Nanobody mutations against a Treponema DUF261 protein

The target is a DUF261 domain-containing protein from Treponema, possibly just one domain of it: MSKQDTIPKESRQRIMKNLGEYGCYFLSLVHMAERITGKRIDAVEVFVRVLEKKWVDEEATLLDPASVLGYMTGLNFTVRKDSEQYLPRQNEYEILQFVNGSYTHFVVGDGKGYVSYDPLGNSRTVAQGKCMGKRIFTQM

The starting binder is a nanobody, numbered sequentially along its chain: DVQLVESGGGLVQPGGSLRLSCAASESIFSSYIYAWYRQGPGEQRELVAVILPDGNAVYADSVKGRFTISRDNAKNMVYLLMSNLRPEDTAVYYCNRVLSKPWGQGTQVTVSS

Folding the sequences together gives this model.
């Protein structure tokens, strides 16, 4: 963890806030990877690296989400869209897409219909919106 | 709210050097990640280099060892020192804060024999 100790704490907090506002899907994948590996992951360093790899763009759009999760975990994944009613199987992990008007927010699901992690904490889009679908990551 | 102004481009021979500058107008500059991008004729915009608030940098493979990104937090400046330039480095170069939508006009770099 030595590299993240060199970035000032205030700077790291502001970068993470921007990632939460623009890159919630990415931060949800970081959390998912931490759960899969049991290790802390430096989201700022990973973001810069996957940006260089072109797996995200400069606006934090996930261009290759399966490669991003694979990079962080050392495992192989495929990803597909599925309905909000689908329940993931043992080798699957879910990202939930919530919509509230024009706002879209991505969070980690617990596999049983509830949010287990929201990169923004208790976001308004989750509280007032509806889950409109899922991204299902299948470990190969 | 933040305007980024790129400068320092020009015509240079292969093997030459240029230093690009990026001036930001915002007082919270020191807390953000900045990057240089480039777009050649008929090409998609690509990342060149990233500079974190603490000065650590990440580079595209195509420029490693030849380009250096740096920042001066006191002057709100980001720099790109380009050395050993090649014709394929010809592009409009853009500076931007990571996760920012407004792009500046860029600065043209032309590497020609």

All structures and binding effects here are model predictions, and experiments might show something different.

Round 1. What consequence does Leu99Pro have for binding to the target? Prediction: Binding becomes much stronger. In the binder's CDR3, Leu99 rests against target Asn18, Leu19, Tyr22, Glu59 and Ala60. Proline keeps these contacts, adds Phe47 and makes a backbone hydrogen bond to Asn18, while the backbone bond with target Glu58 passes to binder Ser100. The rigid ring may hold the loop in a shape that fits. This variant becomes the parent, the design on which further mutations are made.

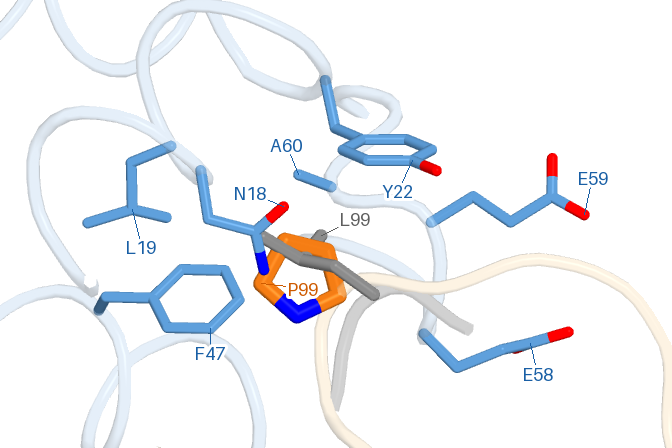
Leu99Pro among target Asn18, Tyr22, Phe47 and Glu58, with the old side chain gray, the new one orange and target residues blue. Dashes in these pictures mark polar contacts in a single prediction; a bond that most other predictions lack is treated as absent in the text.

Round 2. Does the Asp54Gln variant gain or lose affinity? Prediction: It loses a great deal. Asp54, in the binder's CDR2, hydrogen-bonds to target Thr6 and touches Ile7. Glutamine is longer and uncharged, which may spoil that bond, but the variant cannot be placed reliably on the target.

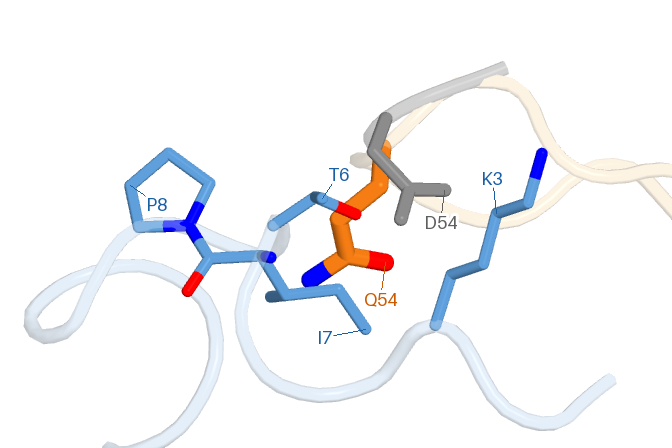
Asp54Gln, overlaid on the parent's pose, near target Thr6 and Ile7.

Round 3. Is my colleague right that Pro99Gly binds more poorly than the parent? Prediction: Yes, far more poorly, and no dependable complex emerges. Glycine removes the ring that lies against target Leu19, Tyr22 and Phe47, and probably loosens CDR3 as well.

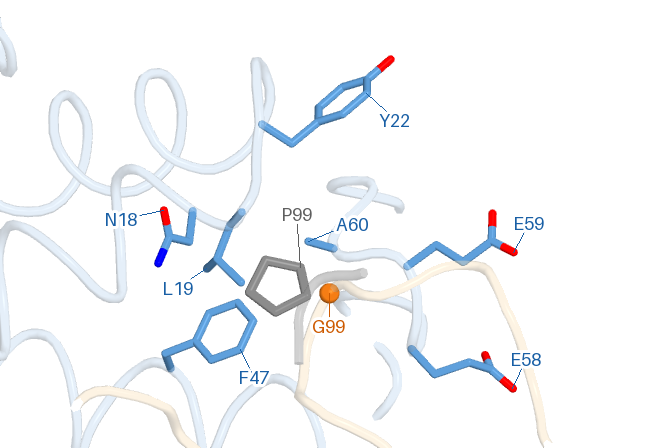
Pro99Gly beside target Leu19, Tyr22 and Phe47.

Round 4. Is Ser31Lys a weaker or stronger partner for the target? Prediction: Much weaker, it appears. Ser31, in the binder's CDR1, touches target Ser11 and Arg14. Lysine could bring an unfavorable positive charge near Arg14, although its position is too uncertain to tell.

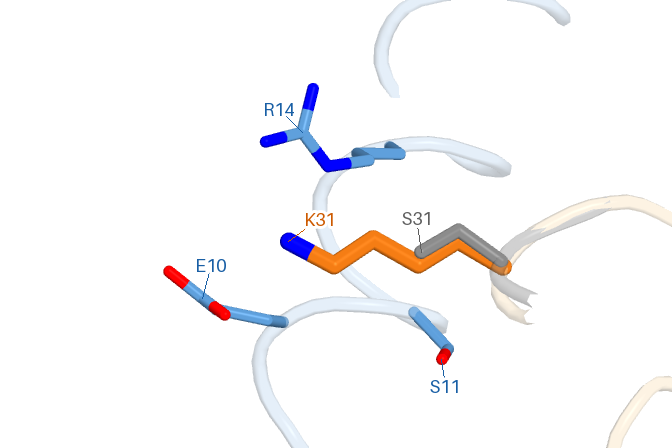
Ser31Lys, overlaid on the parent's pose, near target Glu10, Ser11 and Arg14.

Round 5. What's the likely effect of Val98Gln? Prediction: Likely a large loss in binding, with no trustworthy arrangement of the two proteins. The binder's CDR3 valine sits against target Phe47, Leu51 and Glu58. A longer, polar side chain presumably suits this mostly hydrophobic spot poorly.

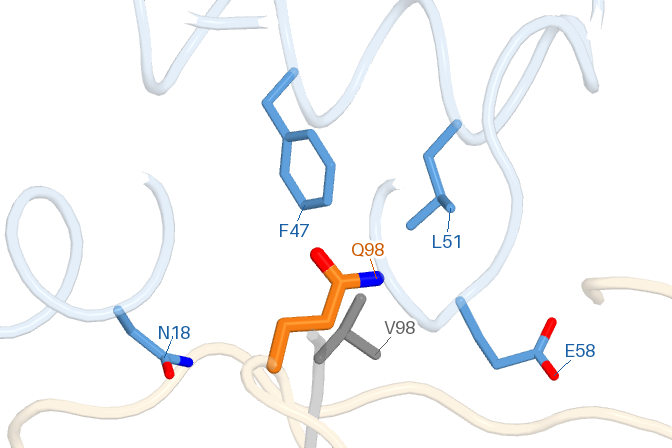
Val98Gln, overlaid on the parent's pose, near target Phe47, Leu51 and Glu58.

Round 6. What does Ile33Phe do to binding? Prediction: Binding becomes much weaker. In the binder's CDR1, Ile33 meets target Ile15, whereas phenylalanine meets Val44 instead. Binder Ile28 and Ser31 lose touch with target Arg14 and Ser11, respectively, and the salt bridge from binder Glu46 to target Lys54 breaks. The bulkier ring seems to disturb the fit well beyond its own site.

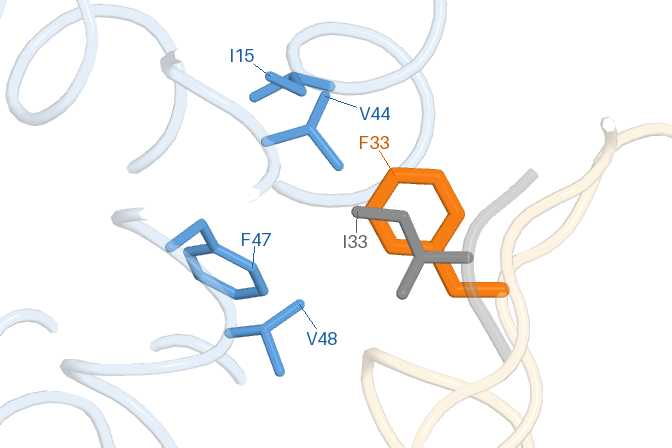
Ile33Phe beside target Ile15 and Val44.

Round 7. Tell me whether Asp54Glu gains or loses affinity. Prediction: It loses heavily. Glutamate still touches target Ile7, but gives up the hydrogen bond to Thr6 and brings its negative charge close to target Glu45. Binder Leu52 and Val98 also part from target Val48 and Leu51, respectively. Keeping the charge is apparently not enough when the side chain is one carbon longer.

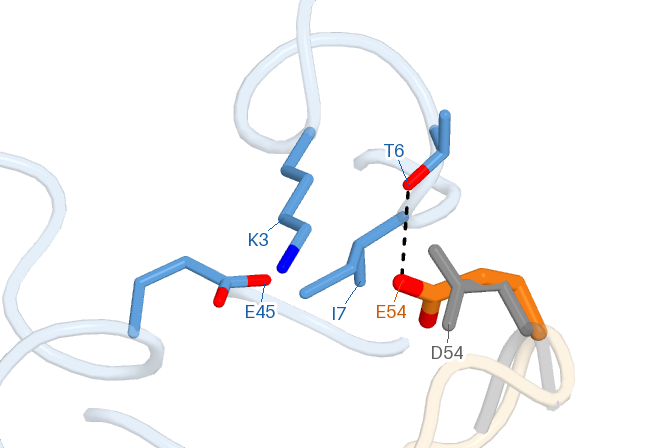
Asp54Glu near target Thr6, Ile7 and Glu45.

Round 8. Is it true, as my colleague thinks, that Pro99Met binds more poorly than the parent? Prediction: Yes, by a wide margin, and where it would sit is unclear. Methionine is hydrophobic enough for target Leu19 and Phe47, but its flexible chain cannot restrain the binder's backbone as proline does, which may explain the loss.

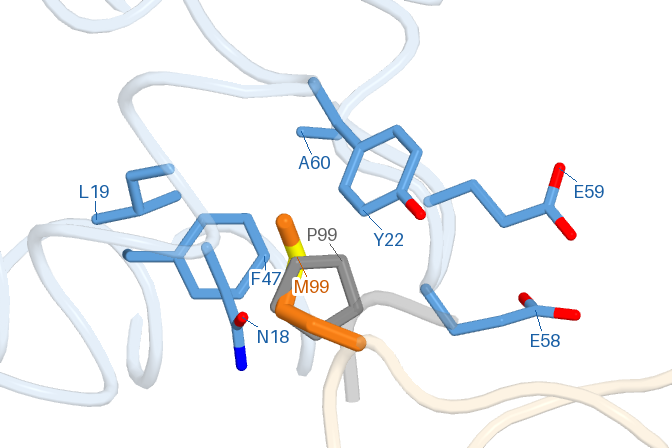
Pro99Met beside target Asn18, Leu19, Tyr22 and Phe47.

Round 9. Does Ser31Tyr make a weaker or stronger partner? Prediction: Stronger, it appears. Tyrosine keeps serine's contacts with target Ser11 and Arg14, and also reaches Glu10, touching it and forming a hydrogen bond. Elsewhere, binder Lys64 gains a salt bridge with target Glu52 and binder Pro102 meets target Glu59, while binder Leu47 and Val98 leave target Glu52 and Phe47, respectively. Since lysine fares badly here, length alone is unlikely to be the benefit; an uncharged ring with a hydroxyl seems to suit this polar helix face. The new parent carries Ser31Tyr+Leu99Pro.

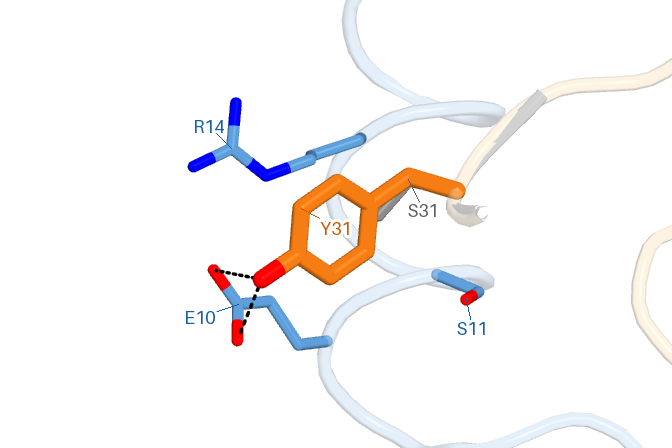
Ser31Tyr beside target Glu10, Ser11 and Arg14.

Round 10. What is the likely effect of Tyr32Phe? Prediction: Likely no real change. Without its hydroxyl, this CDR1 ring still lies against target Arg14 and also touches Asn18, and binder Trp103 gains a hydrogen bond to target Glu58. The hydroxyl looks dispensable, but the new contacts bring no clear benefit, so the parent keeps Tyr32.

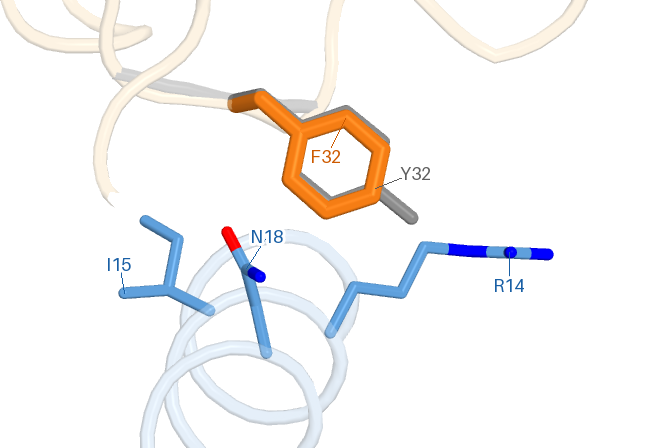
Tyr32Phe near target Arg14 and Asn18.

Round 11. What consequence does Ser100His have for binding? Prediction: Binding becomes weaker. In the binder's CDR3, histidine retains serine's backbone bond with target Glu58, touches Tyr22 and hydrogen-bonds to Glu59. Binder Leu47 and Asp54 gain contacts too. However, the salt bridges from binder Arg45 to target Glu58 and from binder Lys64 to target Glu52 disappear, as does binder Val98's contact with target Leu51. These losses may outweigh the gains.

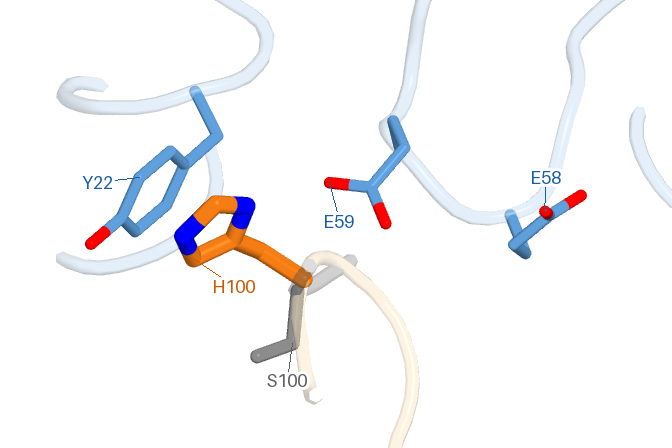
Ser100His near target Tyr22, Glu58 and Glu59.

Round 12. Does Pro99Ile gain or lose affinity for the target? Prediction: It loses a great deal, and no reliable complex is found. Isoleucine branches next to the backbone and may be unable to reproduce the loop shape that sets proline against target Asn18, Leu19 and Tyr22.

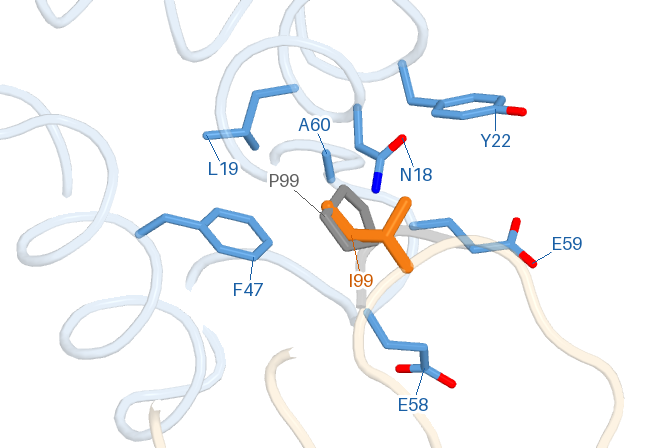
Pro99Ile beside target Asn18, Leu19, Tyr22 and Phe47.

Round 13. My colleague expects Pro99Trp to bind more poorly than the parent; do you agree? Prediction: Yes, much more poorly, with its placement left uncertain. Tryptophan is probably too large for the space proline occupies by target Leu19, Tyr22 and Phe47. With smaller replacements also faring badly, proline's shape seems to matter beyond its size.

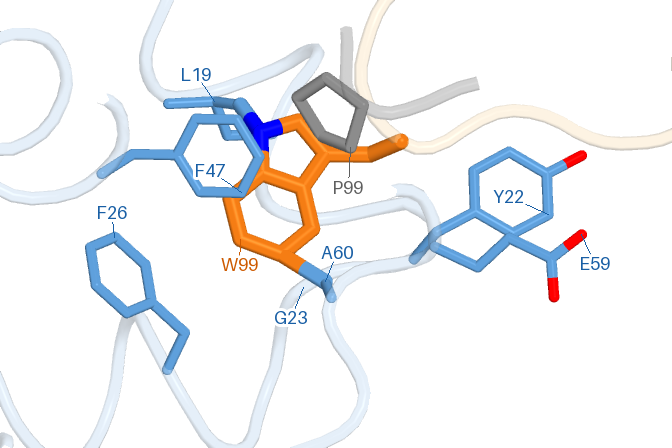
Pro99Trp among target Leu19, Tyr22, Phe26 and Phe47.

Round 14. Is the Val58Tyr variant a weaker or stronger partner? Prediction: Much weaker, it appears. Val58, in the binder's CDR2, rests on target Val48 and Glu52. Tyrosine trades Glu52 for Glu45, and the binder shifts on the target. New contacts form at binder Leu52, Val98 and Ser100, but binder Tyr31 loses its bond to target Glu10 and binder Tyr32 leaves target Arg14. The larger ring may lever CDR1 away from that helix.

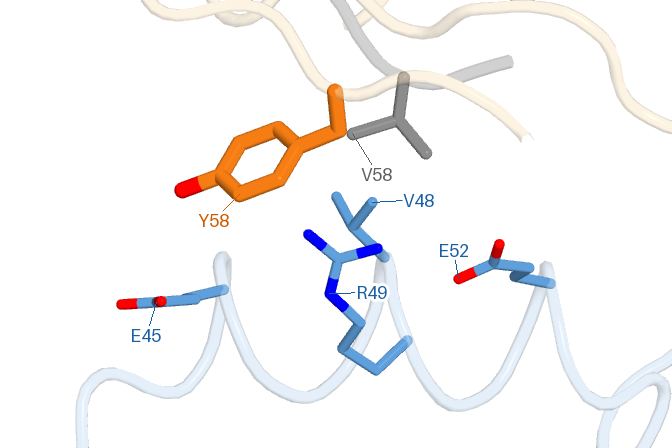
Val58Tyr near target Glu45, Val48 and Glu52.

Round 15. What's the likely effect of Pro53Phe? Prediction: Likely a large loss, without a dependable binding position. The binder's CDR2 proline nestles against target Ser11 and Ile15. Phenylalanine could both crowd this helix and relax the loop that presents binder Asp54.

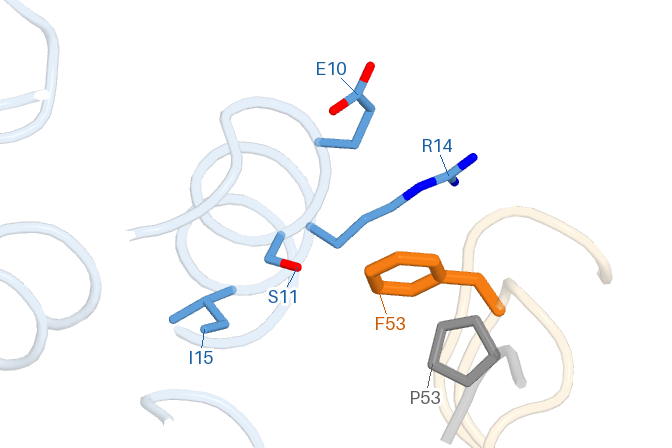
Pro53Phe beside target Ser11 and Ile15.

Round 16. How does Asp54Leu affect binding? Prediction: Binding becomes much weaker, and the variant cannot be positioned with confidence. Leucine's side chain cannot make aspartate's hydrogen bond to target Thr6. Together with glutamine and glutamate, this suggests the binder needs both short reach and a polar tip here.

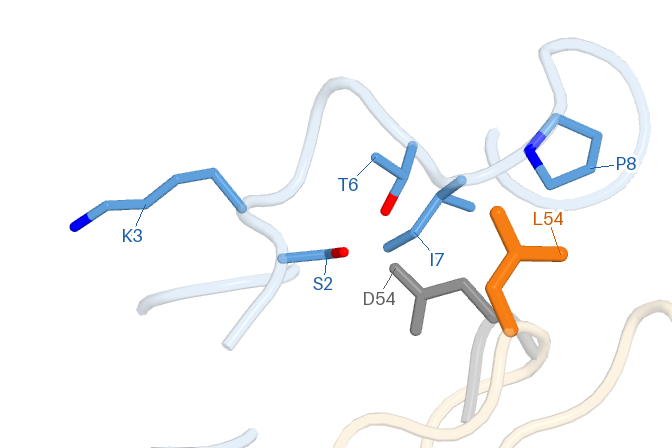
Asp54Leu, overlaid on the parent's pose, near target Thr6 and Ile7.

Round 17. Tell me whether Tyr59Gln gains or loses affinity. Prediction: It loses heavily, and no reliable complex emerges. Tyr59, in the binder's CDR2, only grazes target Glu52, so its contacts do not explain the result. It may instead support the nanobody's own structure.

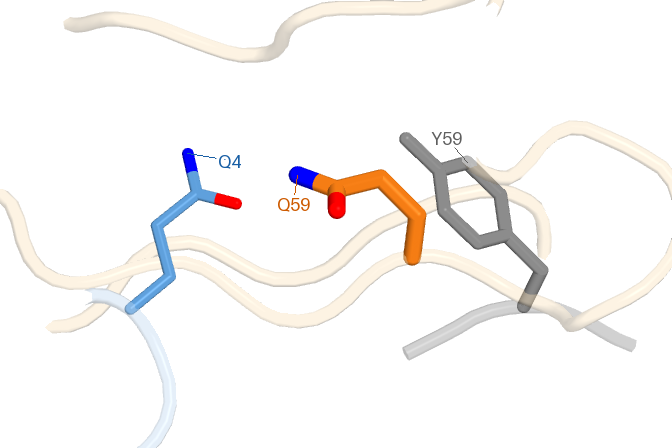
Tyr59Gln with target Gln4.

The best design overall is Ser31Tyr+Leu99Pro, predicted to bind far better than the start, with moderate confidence in its modelled interface: DVQLVESGGGLVQPGGSLRLSCAASESIFSYYIYAWYRQGPGEQRELVAVILPDGNAVYADSVKGRFTISRDNAKNMVYLLMSNLRPEDTAVYYCNRVPSKPWGQGTQVTVSS

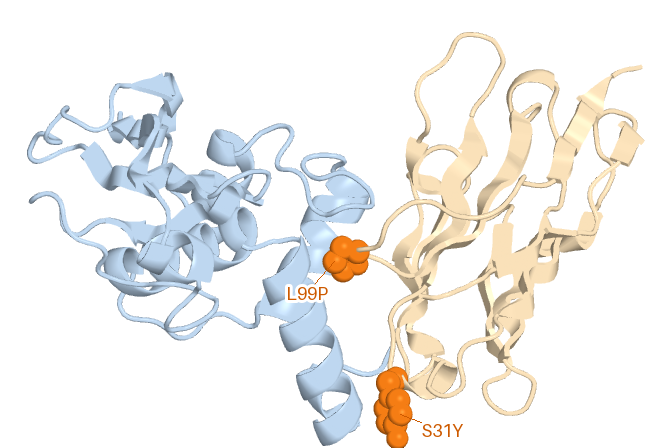
The final complex, with the target pale blue, the binder pale orange and the changed side chains, Tyr31 and Pro99, as orange spheres.

What does this target want from a binder? The predictions favor proline at binder position 99, against target Asn18, Leu19, Tyr22 and Phe47, with a small Ser100 bonding through its backbone to target Glu58. They favor tyrosine at 31 to reach target Glu10, either tyrosine or phenylalanine at 32 against target Arg14, and a short aspartate at 54 for target Thr6. Compact hydrophobic residues suit the helical surface: binder Ile33 and Pro53 on target Ile15, binder Val58 on target Val48, and binder Val98 on target Leu51. The framework adds salt bridges from binder Arg45, Glu46 and Lys64 to target Glu58, Lys54 and Glu52, respectively, though none is tested directly.

The predictions argue against aromatic bulk at binder positions 33, 53 and 58, lysine at 31, glutamine at 59 or 98, histidine at 100, and every replacement tried for Asp54 or Pro99.